The target is an ArpU family transcriptional regulator from Ligilactobacillus.

Target sequence: METLDFLFDNKEVDEKQTIKNVKKFFDTKYNSLLALTNISTLKAVDYGNTKVNTSPNNSVETIRVRQLQAKEYLKAIHECINSLEPLKAKALTYRLIEHRKVTEIMEITSYEKTRIYDSINEACCEFASILKLATDINLISYKEQ

Starting minibinder sequence: GRGEYFERLDRAEAAVEEIAVEFSRRPRLRELAERAEELLGQIRAFRDIMERAVARLRAGGTPEQRREIAAVFREEIDRLEREYREILEAAARS

This is the structural model for those sequences.
């Protein structure tokens, strides 16, 4: 019997909370992914010293695997952004990745403040939906019933 | 099923790429050529998303996940195809 599936299939997205989740994701985990991809493998092999990477938790091989994983996540994240309508992709990127002020975004895009805020909010919800399909990252919240 | 959505996206990509090239050669259609290039980028990005989603379904997707993915694929491909038609209509008015 699919009765319970019917109930869960009718869950309503909490757009306000989903937008907050997306904003937090770009402020936290996204920056962590960027940091991982910026770690030089040459720093893991200390120049001018003997190799001291005998720790099983921080070997050069482990760091390289984590960098590759972070690069794949970033690629998927950026493809999700790039699939959006251009204004939504730009507004999300300028606001949530580049941290530009809304007034600057208005100047760059030639759109009014309300249009920019609407585009950011819509981009967040659409990004979360697409990201859930492409990755194991789920930023969608549902309203309590 | 999923092959249908990839075929639609492939046809859309080919069609959009053709008009992006053709319109770029005509100064009066420069803005439409730019819209076509942007649309081409969206199509290519969404193909990668579709590939990732299908791979995840093969790894252990539920029936609910399959229905959700199909709905998003259909909605997004419909949007991409609609934008293509709008570019053609705008070009015809030029």
């Amino acid at each position: 019997m699919e009765t319970l599936d019917f109930l869960f299939d009718n869950k309503e997205v909490d757009e306000k909370q989903t937008i907050k989740n997306v904003k937090k994701f770009f402020d936290t985990k996204y920056n962590s992914l960027l940091a991982l991809t910026n770690i030089s493998t040459l720093k893991a092999v200390d120049y001018g010293n003997t190799k001291v990477n005998t720790s099983p938790n921080n070997s050069v091989e482990t760091i390289r695997v984590r960098q590759l994983q972070a690069k794949e996540y970033l690629k998927a994240i950026h493809e999700c952004i790039n699939s959006l309508e251009p204004l939504k992709a730009k507004a999300l990127t300028y606001r949530l990745i580049e941290h530009r002020k809304v007034t600057e975004i208005m100047e760059i895009t030639s759109y009014e403040k309300t249009r920019i805020y609407d585009s950011i909010n819509e981009a967040c919800c659409e990004f979360a939906s697409i990201l859930k399909l492409a990755t194991d990252i789920n930023l969608i919240s549902y309203k309590e019933q | 099923g999923r092959g249908e959505y990839f075929e639609r996206l492939d046809r859309a990509e080919a069609a959009v790429e053709e008009i992006a090239v053709e319109f770029s050669r005509r100064p009066r259609l420069r803005e439409l050529a730019e819209r076509a290039e942007e649309l081409l980028g969206q199509i290519r990005a969404f193909r990668d998303i579709m590939e990732r989603a299908v791979a995840r379904l093969r790894a252990g997707g539920t029936p609910e996940q399959r229905r959700e993915i199909a709905a998003v694929f259909r909605e997004e491909i419909d949007r991409l195809e609609r934008e293509y038609r709008e570019i053609l209509e705008a070009a015809a008015r030029s």

All structures and binding effects described here are computed, not measured.

The first design makes E38→M/R52→V/R56→K in the binder. E38 rests on target P86, R52 forms a salt bridge with target E72, and R56 hydrogen-bonds to the target backbone at K132, L133 and T135. I'd call this set a heavy loser for predicted binding. No reliable bound arrangement emerges, so the start remains the incumbent, the best design so far. Losing the salt bridge may contribute, but the three effects cannot be separated.

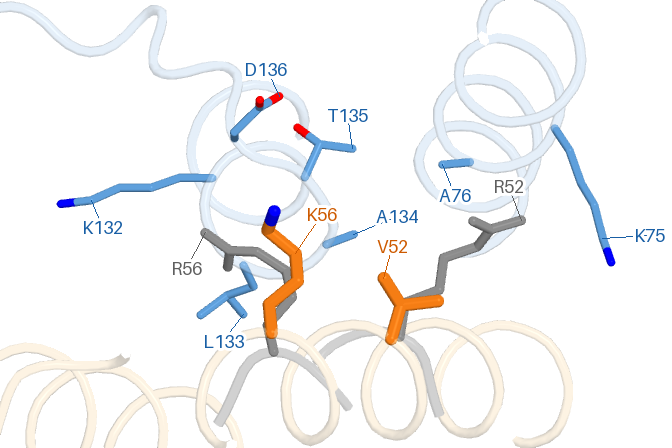
R52→V and R56→K beside target K75, A76 and K132 to D136, with old side chains gray, new ones orange and target residues blue. Here and below, any dashes link polar atoms that lie close in one sampled model; the description keeps to bonds found in a majority of the models.

Next comes Q42→S/R56→Y/R79→N. Binder Q42 grazes target N82 to P86, while R56 and R79 bond to the target backbone around L133 and at S83, respectively. If you make these substitutions, predicted binding falls sharply. The binder cannot be placed with confidence, perhaps because two long hydrogen-bond donors are replaced at once.

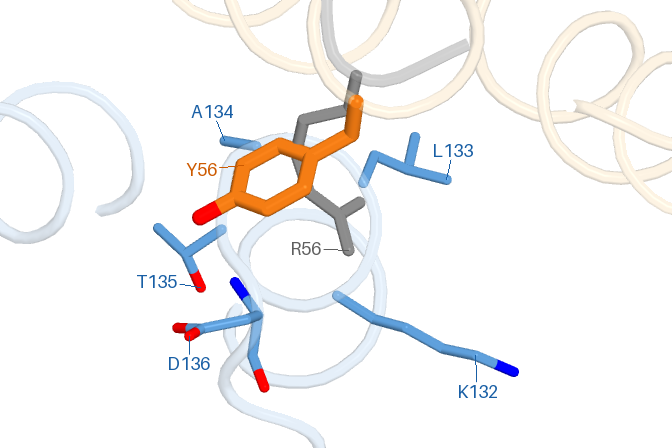
R56→Y, overlaid on the earlier pose, beside target K132 to D136.

E76→Q changes a residue on binder helix 3 that only brushes target S83. The predicted outcome is a much more stable complex, and this design becomes the incumbent. Q76 itself just reaches target I130, but binder Q42 now packs against target S83 and L84, and binder F73 against target L133. A carboxylate is costly to bury without a partner, so the neutral amide may let the helices settle closer to the target.

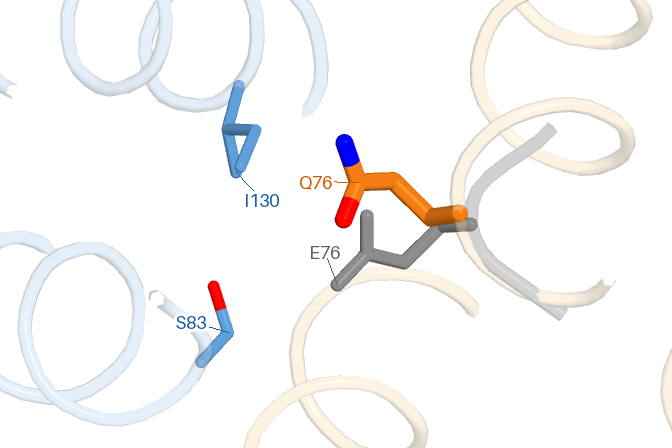
E76→Q with target S83 and I130.

D48→E/R56→M alters two positions on binder helix 2. D48 lies against the similarly charged target E79, and R56 holds the target backbone. Predicted binding after the pair is reduced. E48 keeps the charge conflict, and M56 touches target T135 without hydrogen bonding. The missing bonds are a likely cause, although neither substitution is tested alone.

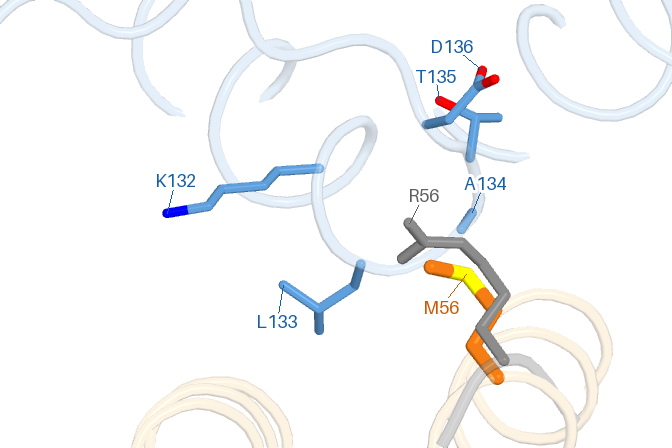
R56→M with target K132 to D136.

L80→Y replaces a binder leucine that has no consistent contact with the target. I'd call it a loser for predicted binding. The tyrosine gains a hydrogen bond to the backbone of target S83, so the contacts do not explain the decline. An added bond need not be a net gain.

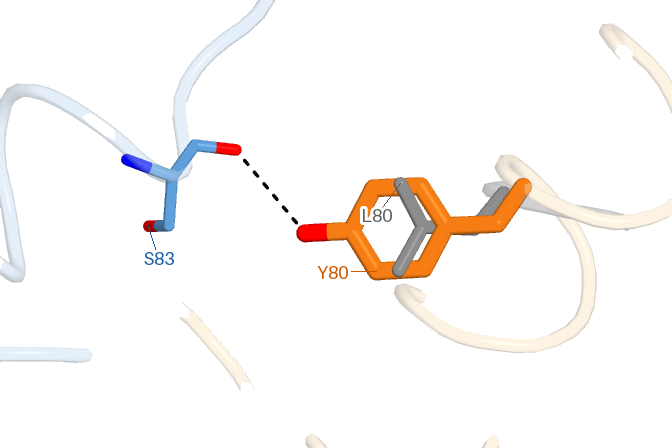
L80→Y with target S83.

A45→Y/F46→W enlarges two neighbors on binder helix 2. A45 sits against target N82 and S83, and F46 also meets S83. If you make both, binding is expected to drop steeply. The model finds no dependable pose, which suggests that this close-fitting patch lacks room for one or both larger side chains.

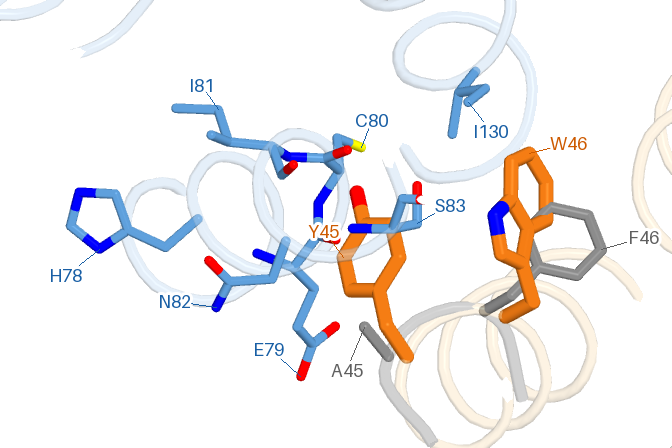
A45→Y/F46→W, overlaid on the earlier pose, with target H78 to S83 and I130.

In R56→N/V72→F/R79→L, both binder arginines that bond to the target backbone are replaced, along with V72, which leans on target L133. The computed outcome is a far less stable complex. Its geometry is too uncertain to read, but lost hydrogen bonds and crowding by the phenylalanine are both plausible.

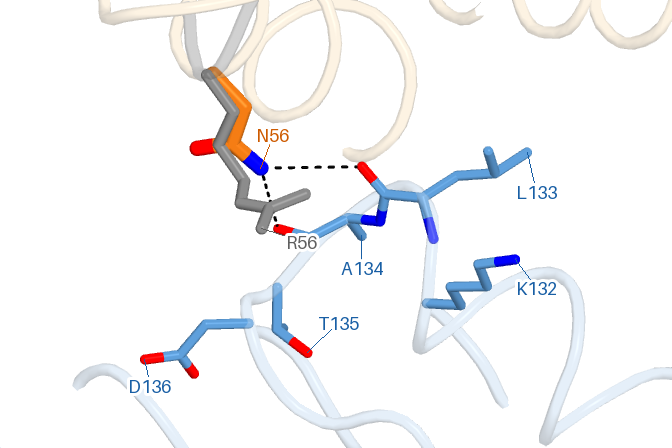
R56→N with target K132 to D136.

F46→T/R56→L/V72→Y changes the binder's contact with target S83, its backbone bonds around target L133, and its packing on L133 itself. Modelled binding after these substitutions is greatly reduced. T46 hardly reaches S83, L56 meets target A134 and T135 without bonding, and Y72 covers target I130 and L133. Binder Q42 and A53 also lose their packing, so the interface appears to loosen broadly.

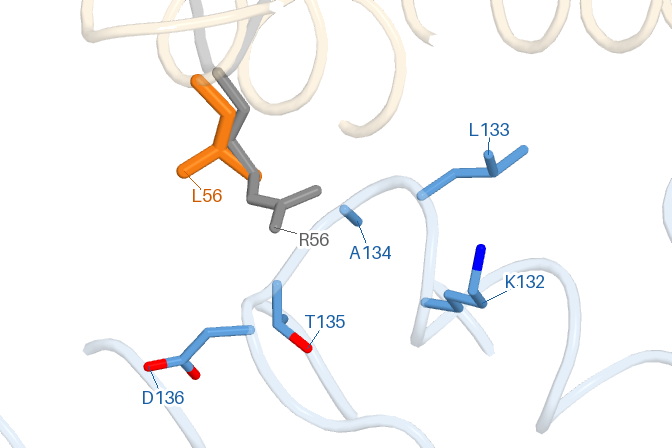
R56→L with target K132 to D136.

Q42→N shortens a binder side chain that lies against target S83 and L84. I'd call this a predicted loser for binding. N42 hydrogen-bonds to the backbone of target N82 and L84 but gives up the packing. Since the amide is retained, glutamine's extra reach is probably what suits this site.

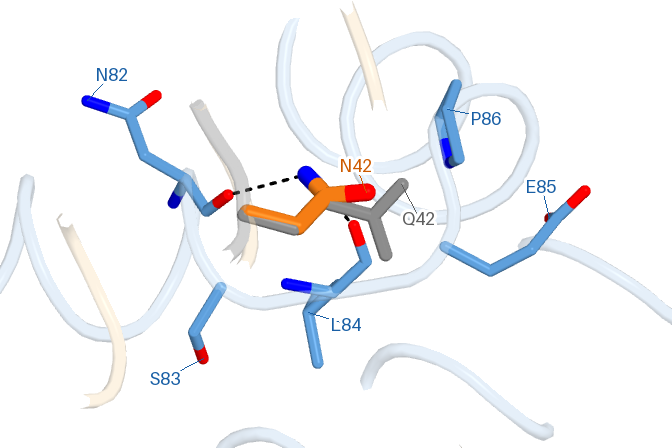
Q42→N with target N82 to P86.

E38→A/A45→L/I69→V is also made on the E76→Q incumbent. Binder E38 contacts target P86, A45 contacts target N82 and S83, and I69 contacts target L133. If you make all three, predicted binding goes down. A38 loses contact and V69 nearly does. L45 reaches target E79 and binder Q76 packs against target I130, but binder F46 parts from S83, and binder D48 and I49 from E79. The leucine may wedge helix 2 outward, though the two truncations could also matter.

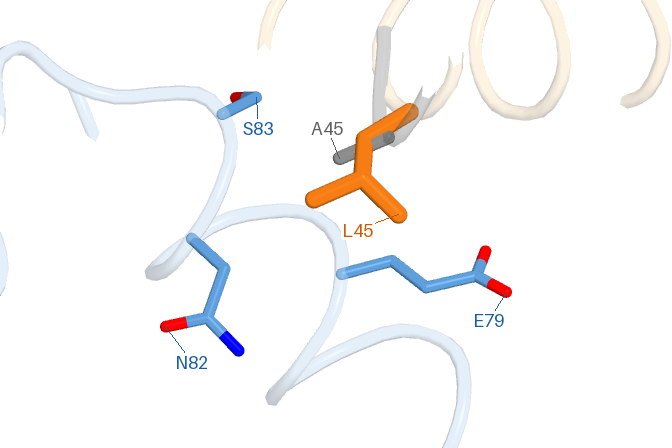
A45→L with target E79, N82 and S83.

D48→A/I69→T/L80→Y replaces the binder aspartate beside target E79, the isoleucine on target L133, and the leucine with no regular partner. The predicted outcome is a more stable complex, and all three are carried forward. A48 still touches E79, T69 still touches L133, and Y80 bonds to the backbone of target S83. Because L80→Y alone was unfavorable, relief of charge repulsion at position 48 is an attractive explanation, but it is not isolated.

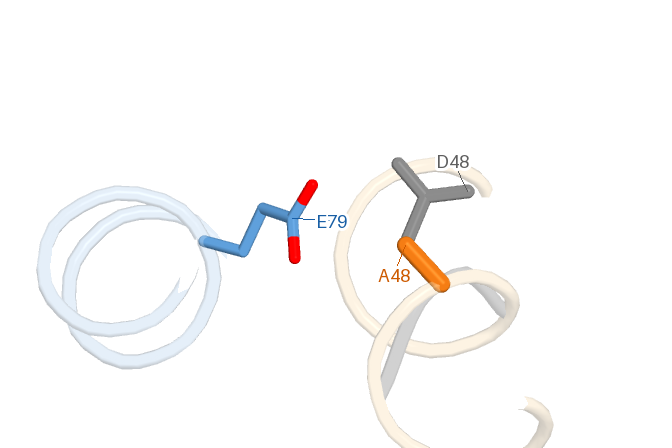
D48→A with target E79.

R52→E/R56→T/E64→R redistributes the binder's charges. R52 now pairs with both target E72 and E79, R56 bonds to the target backbone, and E64 lies near target D9. Predicted binding after this set is much weaker. No trustworthy pose results. An acid facing two target glutamates, together with a short side chain at 56, probably outweighs any attraction gained near D9.

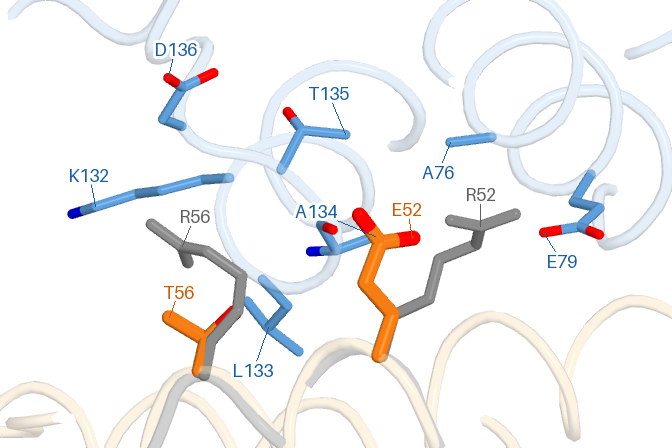
R52→E and R56→T, overlaid on the earlier pose, with target A76, E79 and K132 to D136.

A45→L/V72→M enlarges binder A45, which nestles against target E79, N82 and S83, and binder V72, which meets target L133. I'd call the pair a heavy loser in the prediction. M72 spreads over target S129, I130 and L133, but L45 keeps only N82. Binder Q42 and F46 lose S83, and A48 loses E79. Both designs containing L45 thus shed neighboring contacts, consistent with a need for a small residue there.

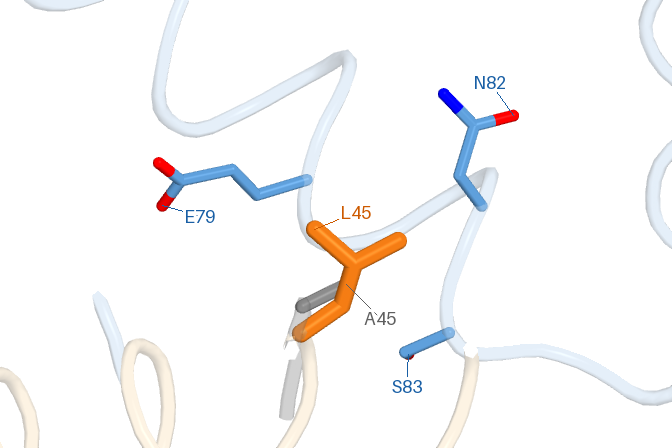
A45→L beside target E79, N82 and S83.

R2→L/I49→V combines a helix 1 position that makes no lasting target contact with binder I49, which fits against target E79, C80 and I130. If you make these two, predicted binding goes up, and the design becomes the incumbent. V49 keeps the same partners and L2 gains none, so the contacts offer no explanation. The smaller valine may fit more comfortably, but an indirect effect of L2 remains possible.

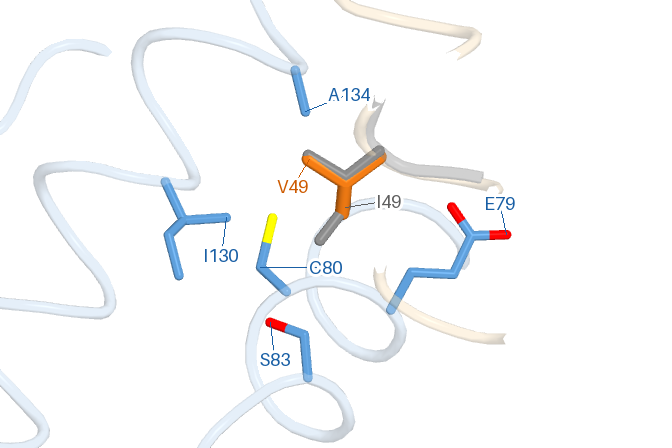
I49→V with target E79, C80, S83, I130 and A134.

F46→V/R56→M removes the binder's aromatic ring on target S83 and its arginine bonded to the backbone of target L133 and T135. The modelled outcome is a strongly destabilized complex. V46 still meets S83, and M56 lies on target T135 and D136, but the hydrogen bonds vanish, and binder Q42 and T69 lose their packing. Either substitution could be unseating the helices.

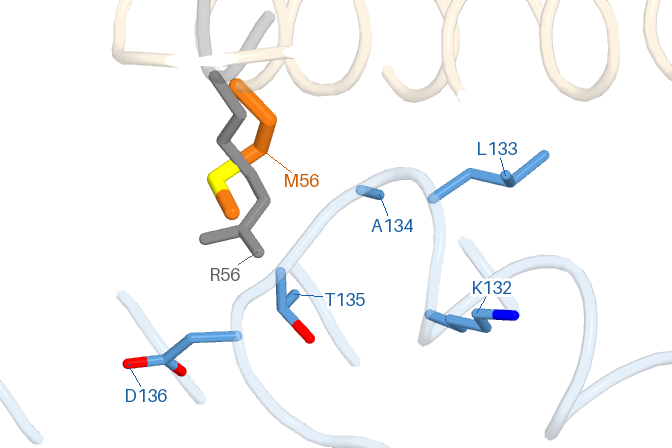
R56→M beside target K132 to D136.

R56→K, on its own, replaces the same backbone-bonded binder arginine, which also lies along target A134 to D136. Predicted binding after this substitution is about the same, and the incumbent stays. K56 bonds to the backbone of target K132 and T135, suggesting that a long, positive donor is sufficient. The first design's decline therefore more likely came from E38→M or R52→V, although the background differs.

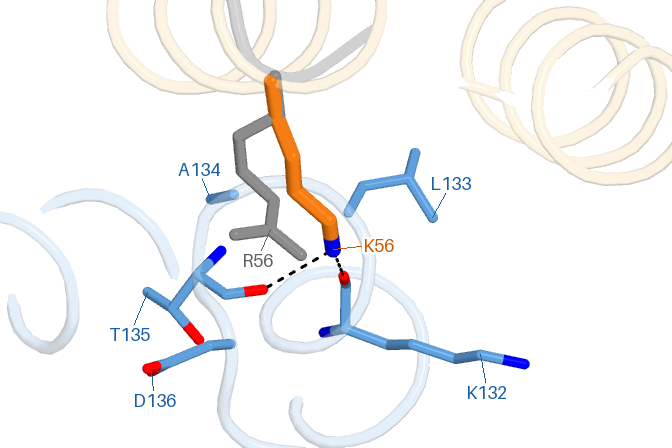
R56→K with target K132 to D136.

The best design overall carries R2→L/D48→A/I49→V/I69→T/E76→Q/L80→Y. Its interface is confidently modelled, and it is predicted to bind far better than the start.

Final sequence: GLGEYFERLDRAEAAVEEIAVEFSRRPRLRELAERAEELLGQIRAFRAVMERAVARLRAGGTPEQRRETAAVFREQIDRYEREYREILEAAARS

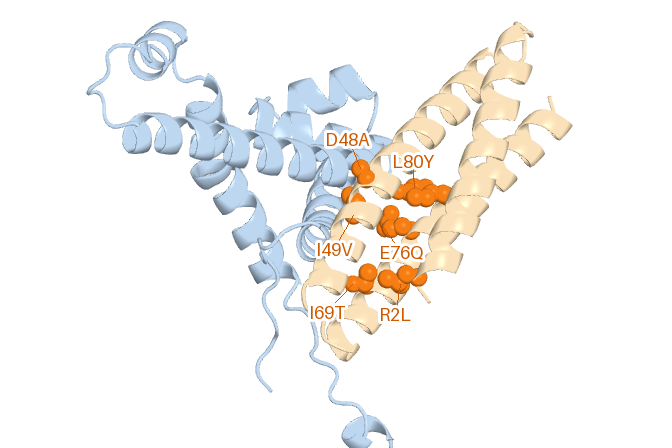
The final complex, with the target pale blue, the binder pale orange and side chains that differ from the start as orange spheres.

The predictions favor a binder whose helices 2 and 3 lie close against two stretches of the target, E72 to K90 and I130 to D136. On binder helix 2, they favor a long, positive hydrogen-bond donor at 56, either arginine or lysine, and glutamine over asparagine at 42. Evidence from combined substitutions also supports arginine at 52 facing target E72 and E79, alanine at 45, phenylalanine at 46, a small neutral residue at 48 and a compact hydrophobic one at 49.

On binder helix 3, the clearest preference is for neutral glutamine over glutamate at 76. In the best design, binder T69, V72 and F73 join A53 around target L133, while binder R79 and Y80 bond to the backbone of target S83. Binder E38 and E68 add salt bridges to target K90 and K132, respectively.

The predictions argue against acids near target E79, bulky residues at binder positions 45 and perhaps 72, and side chains at 56 that cannot bond to the target backbone. They also disfavor trading established packing for a new local contact.